# Reshaping a nanobody against ribosomal protein bS20

The surface this nanobody covers is mostly helical, mixing charged and nonpolar side chains, and extends to a loop near the target's C-terminus. The target is small ribosomal subunit protein bS20 from Spirochaetota.

Target sequence: MAIHKSVLKRERQTDVARLRNRIIKSKVHTAKLRLEQAIISKDKEDSYARLSTFMSEVDKSVKRGIFQRNKGARLKSRATKKVKIAFNEMLVK

Starting nanobody: QVQLVESGGGLVQPGGSLRLSCAASGSFGKYSLVGWYRQAPGKQRELVAHIFGDVPIGYADSVKGRFTISRDNAKNTVYLQMNSLKPEDTAVYYCNEKVFLGLSGPYTRPRAYHSWGQGTQVTVSS

Predicted structure:
Amino acid sequence: MAIHKSVLKRERQTDVARLRNRIIKSKVHTAKLRLEQAIISKDKEDSYARLSTFMSEVDKSVKRGIFQRNKGARLKSRATKKVKIAFNEMLVK
Amino acid sequence: QVQLVESGGGLVQPGGSLRLSCAASGSFGKYSLVGWYRQAPGKQRELVAHIFGDVPIGYADSVKGRFTISRDNAKNTVYLQMNSLKPEDTAVYYCNEKVFLGLSGPYTRPRAYHSWGQGTQVTVSS
């Protein structure tokens, strides 16, 4: 049986989408690692910058349907809390 | 470049309250760091409170428990609620927004754009 043209088109589009989603997931993972490294280094300025980048990468992933909205919100909340705890010593005892 | 305008300062007796407002001419960055700073005569500018996005992330020890930073997304405004005011709180209060430009690579220095308001005077005196 010959494969229908619409099936072949869907397979190509699916392959492109899988690659794009993997790249976006990798950027989220990289942004998380760099945020964690900045926190470990006690670099407050770098940590806030890396948090901003991480938040944006998570939003991109939610927009693409890679993460559900609730998962994205949880990731952002946990990352913000981690930075708050790490550097709250300047503003809290 | 966003312009920030502080308001809500004034003269108040010790123990009183004031609410400072910081309005942005455009909108605050979604993931920017907004802070209230103050400078008393003859002293250096000091951090009072920070909010990241709409989550408060810290207060100076001298104001903890008395001051609250918050954000109203509908009004595009960041507030500083100041309760139990003391003469030591007398200063010009400044709003600052730090917007982080994109980062890539582990050795890329953070780049940030700063906006400052003109300041609003708070005077706590009997």
């Amino acid at each position: 049986m010959a494969i229908h043209k619409s099936v072949l088109k869907r397979e190509r589009q699916t392959d492109v989408a899988r690659l794009r989603n993997r790249i976006i997931k990798s950027k989220v993972h990289t942004a998380k690692l760099r945020l964690e490294q900045a926190i470990i280094s006690k670099d407050k300025e770098d940590s806030y910058a890396r948090l901003s980048t991480f938040m944006s990468e998570v939003d991109k992933s939610v927009k693409r349907g890679i993460f559900q909205r609730n998962k994205g919100a949880r990731l952002k909340s946990r990352a913000t809390k981690k930075v708050k705890i790490a550097f709250n010593e300047m503003l809290v005892k | 470049q966003v312009q920030l305008v502080e308001s809500g300062g004034g003269l108040v007796q010790p123990g009183g309250s004031l609410r400072l407002s910081c309005a942005a001419s455009g909108s605050f960055g979604k993931y920017s760091l907004v802070g209230w700073y103050r400078q008393a005569p003859g002293k250096q500018r000091e951090l009072v409170a920070h909010i990241f996005g709409d989550v408060p992330i810290g207060y100076a020890d001298s104001v903890k428990g008395r001051f609250t930073i918050s954000r109203d997304n509908a009004k595009n405004t960041v507030y500083l609620q100041m309760n139990s005011l003391k003469p030591e709180d007398t200063a010009v209060y400044y709003c600052n927004e730090k917007v982080f430009l994109g980062l890539s690579g582990p050795y890329t220095r953070p780049r940030a754009y700063h906006s400052w308001g003109q300041g609003t005077q708070v005077t706590v005196s009997s």

Numbering runs sequentially along each chain rather than by an antibody scheme. All structures and effects here come from computed predictions, and none is measured. Each mutant is built on and compared with the incumbent, the best design so far, which stays until a mutant outranks it.

## F52E

What happens when the binder's CDR2 takes a glutamate at 52? Predicted affinity falls sharply. F52 rests against target L51, S52 and M55, and the mutant has no reliable pose. This largely nonpolar patch probably offers a carboxylate little to compensate for lost water.

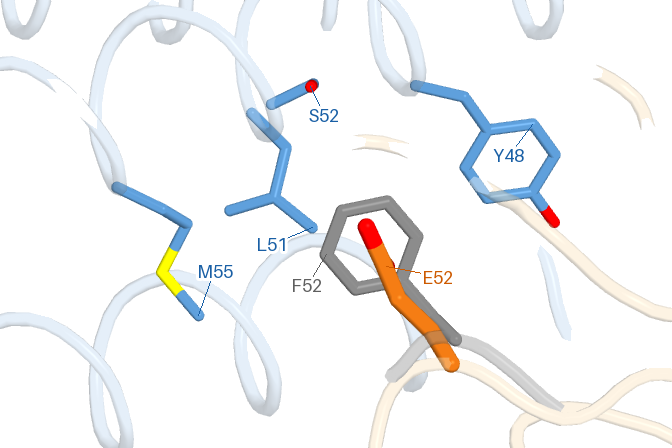
F52E overlaid near target Y48, L51, S52 and M55, with the old side chain gray, the new one orange and target residues blue. These views use one predicted model apiece and draw its polar contacts as dashes; only those that persist from model to model count as bonds in the text.

## K30R + F100A

How does arginine in CDR1 fare with alanine in CDR3? Predicted affinity is lower. Binder K30 forms a salt bridge with target D59, while F100 covers target Y48, A49 and S52. Arginine keeps the charge and alanine removes the ring, but the mutant's placement is uncertain and neither can be singled out.

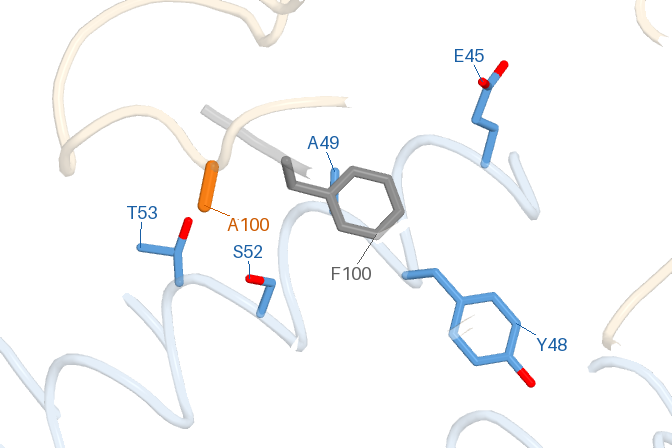
F100A near target Y48, A49 and S52.

## F100I

What does a branched aliphatic residue do at 100? Predicted affinity is about the same. The binder shifts, and I100 meets target A49 and R50 while leaving Y48 and S52. Nonpolar bulk without a ring appears sufficient here.

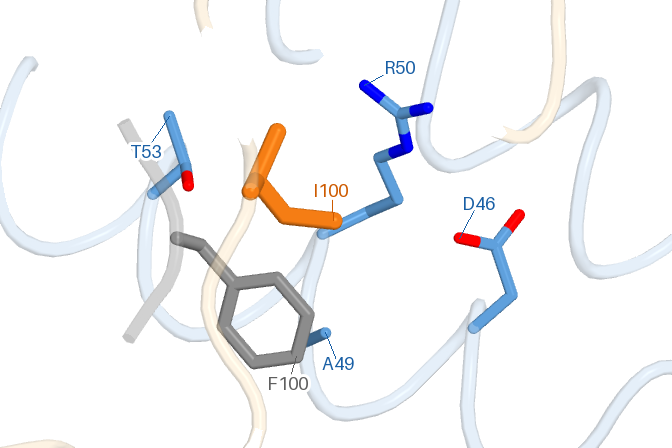
F100I overlaid near target A49 and R50.

## H50F + F100W

And larger rings in both CDR2 and CDR3? The mutant is predicted to bind more weakly. Binder H50 only grazes target Y48 and L91, and F50 finds no lasting partner. In a shifted pose, W100 keeps only target A49. Either substitution could be responsible.

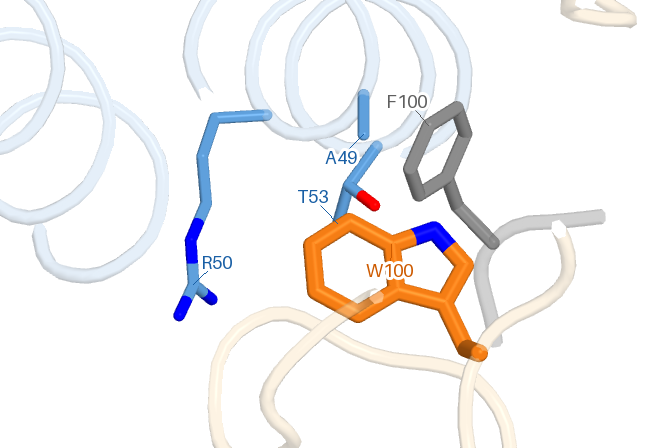
F100W overlaid near target A49, R50 and T53.

## I57Y

How does tyrosine suit position 57 in CDR2? Predicted affinity falls. Like isoleucine, it touches target Y48 and K84, and it adds T80 and a hydrogen bond to the K84 backbone. However, binder V55 leaves T80 and Y31 loses its hydrogen bond to target K76, so the ring may disturb better contacts than it makes.

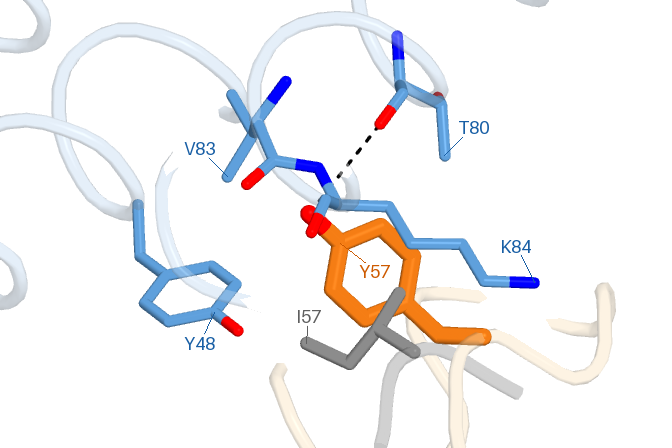
I57Y near target Y48, T80 and K84.

## K98N

What follows from neutralizing this CDR3 lysine? Predicted affinity is lower. Binder K98 forms a salt bridge with target E45, whereas the shorter asparagine holds nothing steadily and the pose moves. The charge pair probably helps position the binder.

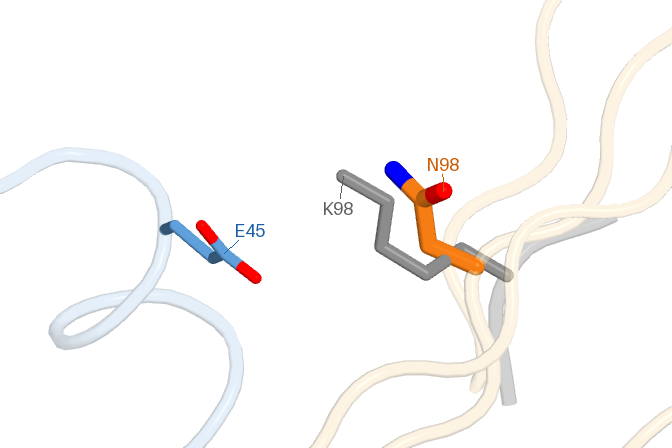
K98N near target E45.

## Y31L + Y59W

What if tyrosines in CDR1 and CDR2 change together? Predicted affinity falls steeply, and no dependable pose emerges. Binder Y31 lies against target S52, M55 and D59 and hydrogen-bonds to D59 and K76, while Y59 merely brushes target L91. Y31 has more to lose, but this pair cannot separate the effects.

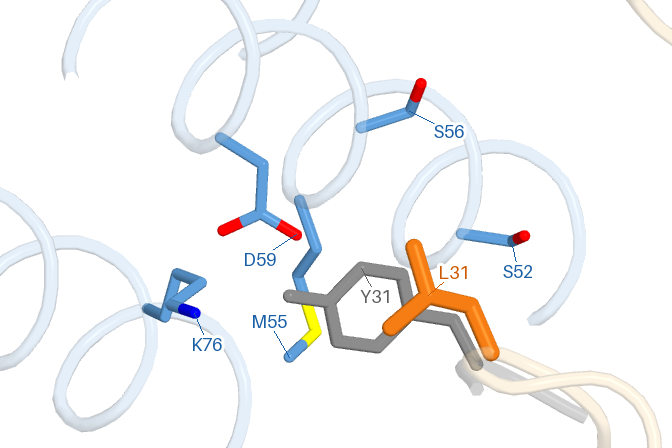
Y31L near target S52, M55, D59 and K76.

## S104K

How does an added positive charge in CDR3 fare? Predicted affinity hardly changes. Neither serine nor lysine at 104 keeps a steady hold on the target, so the charge apparently finds no partner.

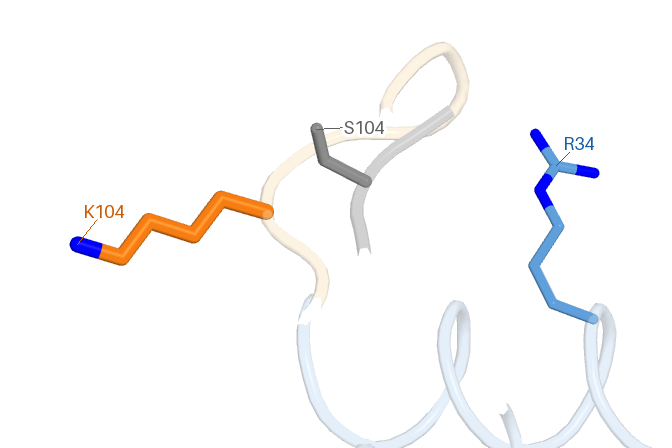
S104K near target R34.

## Y31F + F100Y

What about removing a hydroxyl in CDR1 and adding one in CDR3? This mutant is predicted to bind more weakly. Binder F31 still lies along the helix but loses the hydrogen bonds to target D59 and K76. Y100 keeps target Y48 and A49 and trades S52 for E45. The lost bonds are a plausible cause, though not an isolated one.

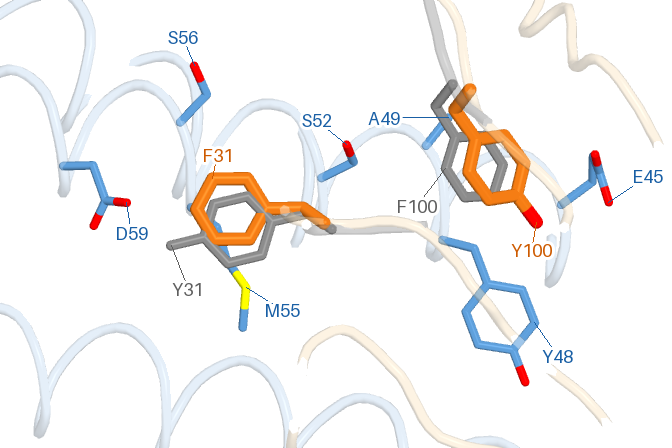
Y31F + F100Y near target E45, Y48, A49, S52, M55 and D59.

## Y31L

What does leucine at 31 do alone? Predicted affinity is far lower, with no trustworthy pose. This substitution is therefore enough to account for the result of Y31L + Y59W. Leucine supplies neither the flat ring against target M55 nor the hydroxyl for D59 and K76.

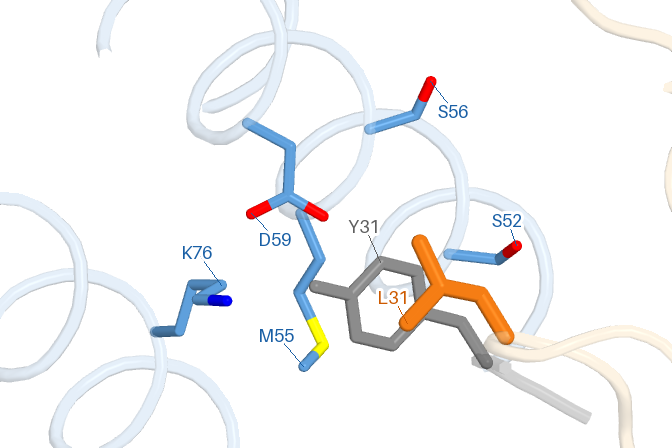
Y31L near target S52, M55, D59 and K76.

## Y59S

How does a small polar residue fare at 59 in CDR2? Predicted affinity is essentially unchanged. The binder gives up a faint touch on target L91, while H50 and I57 pick up target E89. The tyrosine seems to contribute little in this design.

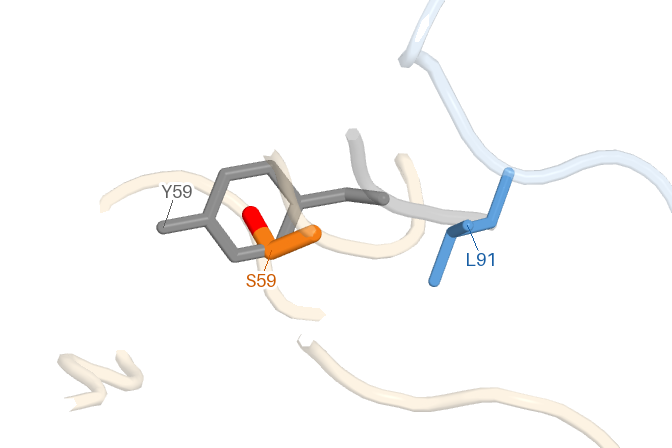
Y59S near target L91.

## I57L + L103P

What comes of leucine in CDR2 with proline in CDR3? Predicted affinity rises, and this mutant becomes the incumbent. Binder L57 touches target Y48 and K84 just as isoleucine does. P103 only skims target R50 and T53, where leucine leans on R50. The contacts do not explain the gain; proline may stiffen the loop, but neither substitution is tested alone.

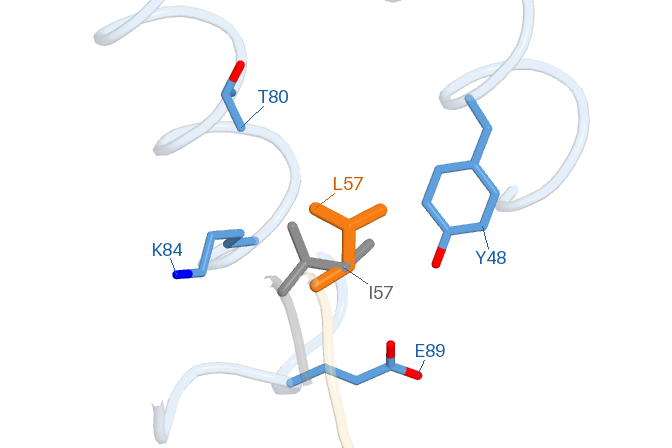
I57L near target Y48, T80 and K84.

## L33A

What is the effect of trimming this CDR1 leucine? The mutant is predicted to bind much more weakly and cannot be placed reliably. Binder L33 sits against target Y48, and alanine probably leaves a gap beside that ring.

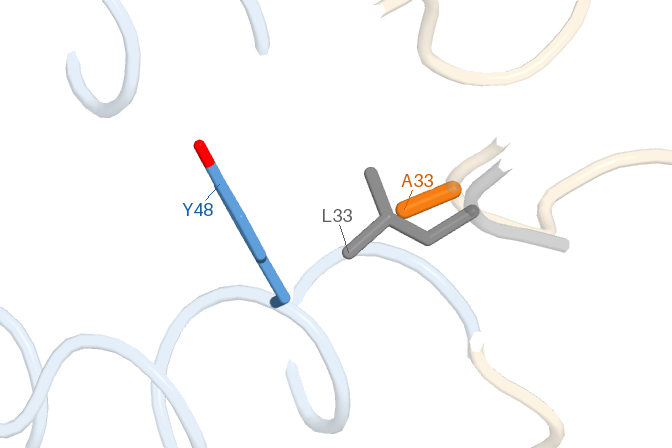
L33A near target Y48.

## V55K + F100R

How do positive charges in CDR2 and CDR3 fare together? Predicted affinity drops sharply, leaving no credible pose. Binder V55 touches target T80, and F100 covers Y48, A49 and S52. Long cations may be costly to bury there, particularly near target K84 and R50, but the blame cannot be divided.

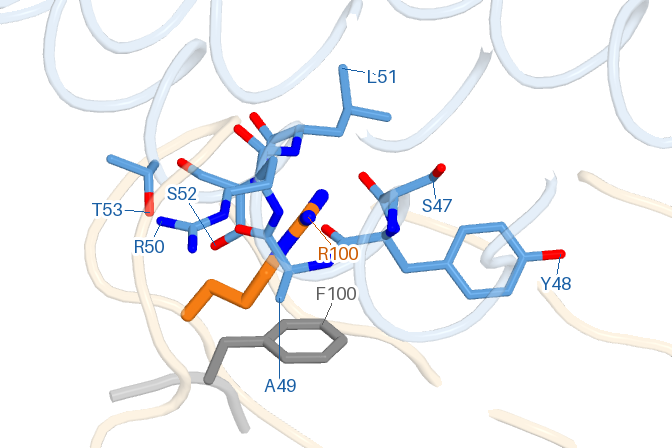
F100R overlaid near target Y48, A49, R50 and S52.

## Y31F

What happens when only the hydroxyl at 31 goes? Predicted affinity is lower. Binder F31 retains the ring contacts and the backbone hydrogen bond to target S52, losing just the bonds to D59 and K76. Since leucine costs much more, both ring and hydroxyl appear to matter.

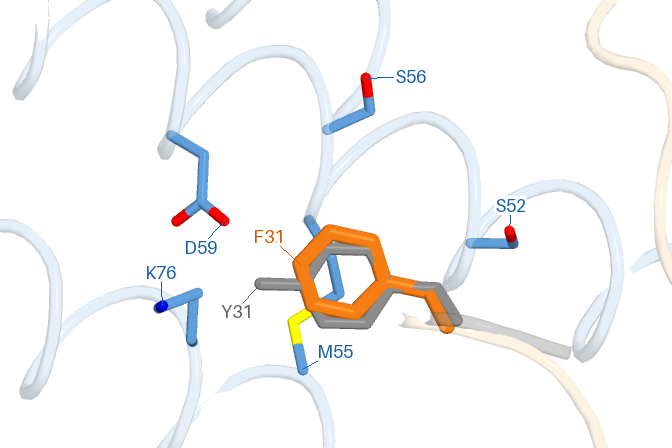
Y31F near target S52, M55, D59 and K76.

## P56L

What does leucine do in place of this CDR2 proline? Predicted affinity is much higher, making this the new incumbent. P56 offers a backbone hydrogen bond to target K84, whereas L56 nestles among Y48, T80, V83 and K84.

The binder's neighbors rearrange too: V55 and L57 form backbone-to-backbone hydrogen bonds with target V92 and M90, respectively. Leucine probably fills a nonpolar pocket, while removing proline may free the loop to pair with the target's tail like a strand.

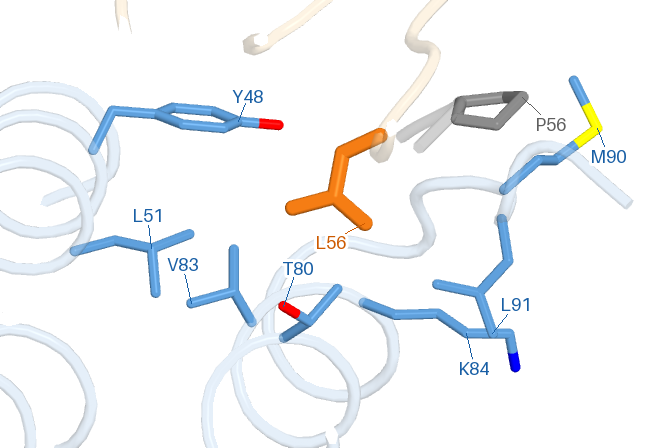
P56L near target Y48, T80, V83, K84, M90 and L91.

## S104G

And glycine at 104 in CDR3? Predicted affinity stays about level. G104 just reaches target R50, where serine has no steady contact. Nearby binder backbone gains hydrogen bonds to target R50 and T53 but loses one to R34, with no clear net benefit.

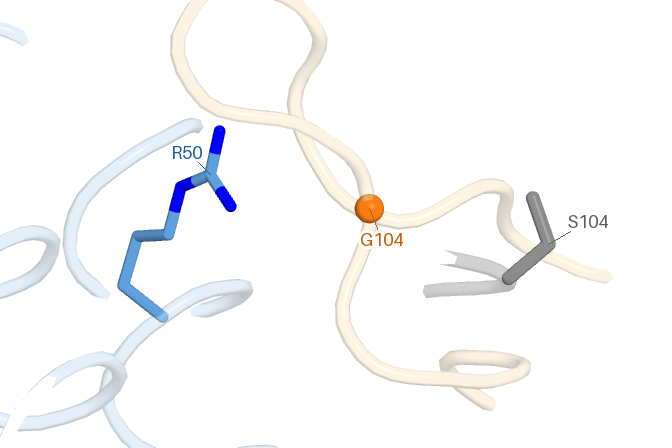
S104G overlaid near target R50.

## L57I

What does restoring isoleucine at 57 do now? The mutant is predicted to bind more tightly and takes over as incumbent. Both residues touch target V92 and bond to the M90 backbone, but binder I51 now reaches V92, V55 reaches M55 and L56 reaches L91. Beta-branched isoleucine favors extended backbones, which may suit the pairing that appears with P56L.

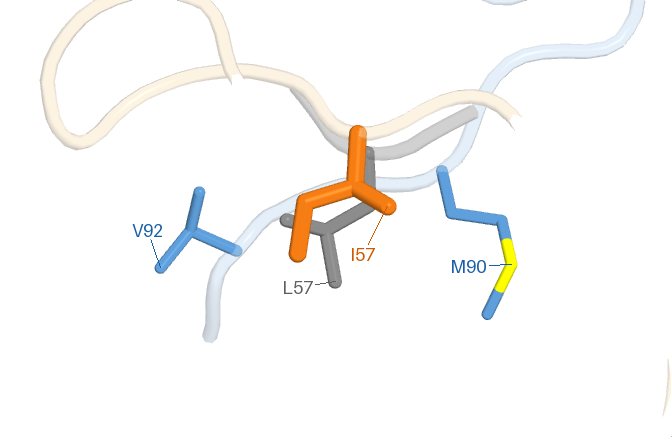
L57I near target M90 and V92.

## F52D

How does aspartate fare at 52 in the remodelled CDR2? Predicted affinity is far lower, and the pose is unresolved. Binder F52 now lies on target Y48, L51 and S52. As with glutamate, losing the ring and placing an acid on this patch is the likely cost.

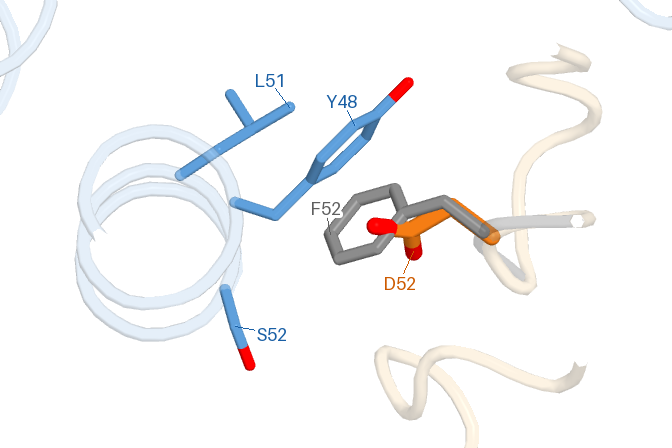
F52D overlaid near target Y48, L51 and S52.

## What bS20 wants from a binder

The best design carries P56L + L103P, with isoleucine restored at 57. It has a confidently modelled interface and is predicted to bind much more tightly than the starting nanobody.

Final nanobody: QVQLVESGGGLVQPGGSLRLSCAASGSFGKYSLVGWYRQAPGKQRELVAHIFGDVLIGYADSVKGRFTISRDNAKNTVYLQMNSLKPEDTAVYYCNEKVFLGPSGPYTRPRAYHSWGQGTQVTVSS

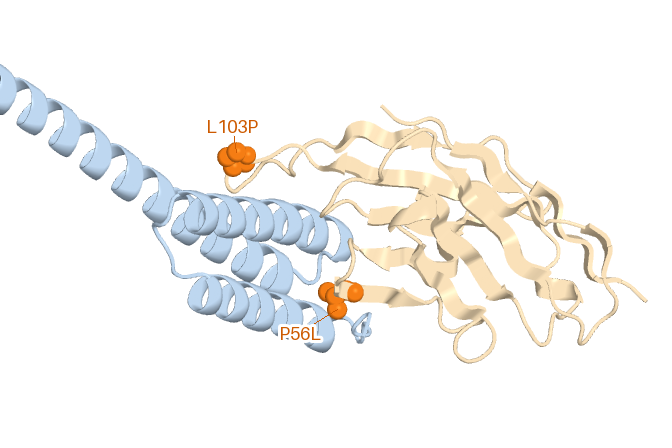
The final complex, with the target pale blue, the binder pale orange and side chains that differ from the start as orange spheres.

The predictions favor nonpolar cover around target Y48, supplied by binder L33, F52 and L56, with L56 also reaching T80, V83 and L91. Binder position 100 accepts phenylalanine or isoleucine over target A49. Alongside L56, isoleucine is preferred to leucine at 57, where the backbone pairs with the target's tail.

Among polar contacts, they favor tyrosine at binder 31, for its ring and its bonds to target D59 and K76, and lysine at 98 opposite E45. Binder K30 and R109 also meet target acids in the final model, though neither is tested alone. P103 is retained without separate evidence, while 104 tolerates the substitutions tried and 59 accepts serine in the starting design.

The predictions argue against acids at binder 52, alanine at 33, leucine or phenylalanine at 31, asparagine at 98, tyrosine at 57 in the starting loop, and positive charges at 55 and 100 together.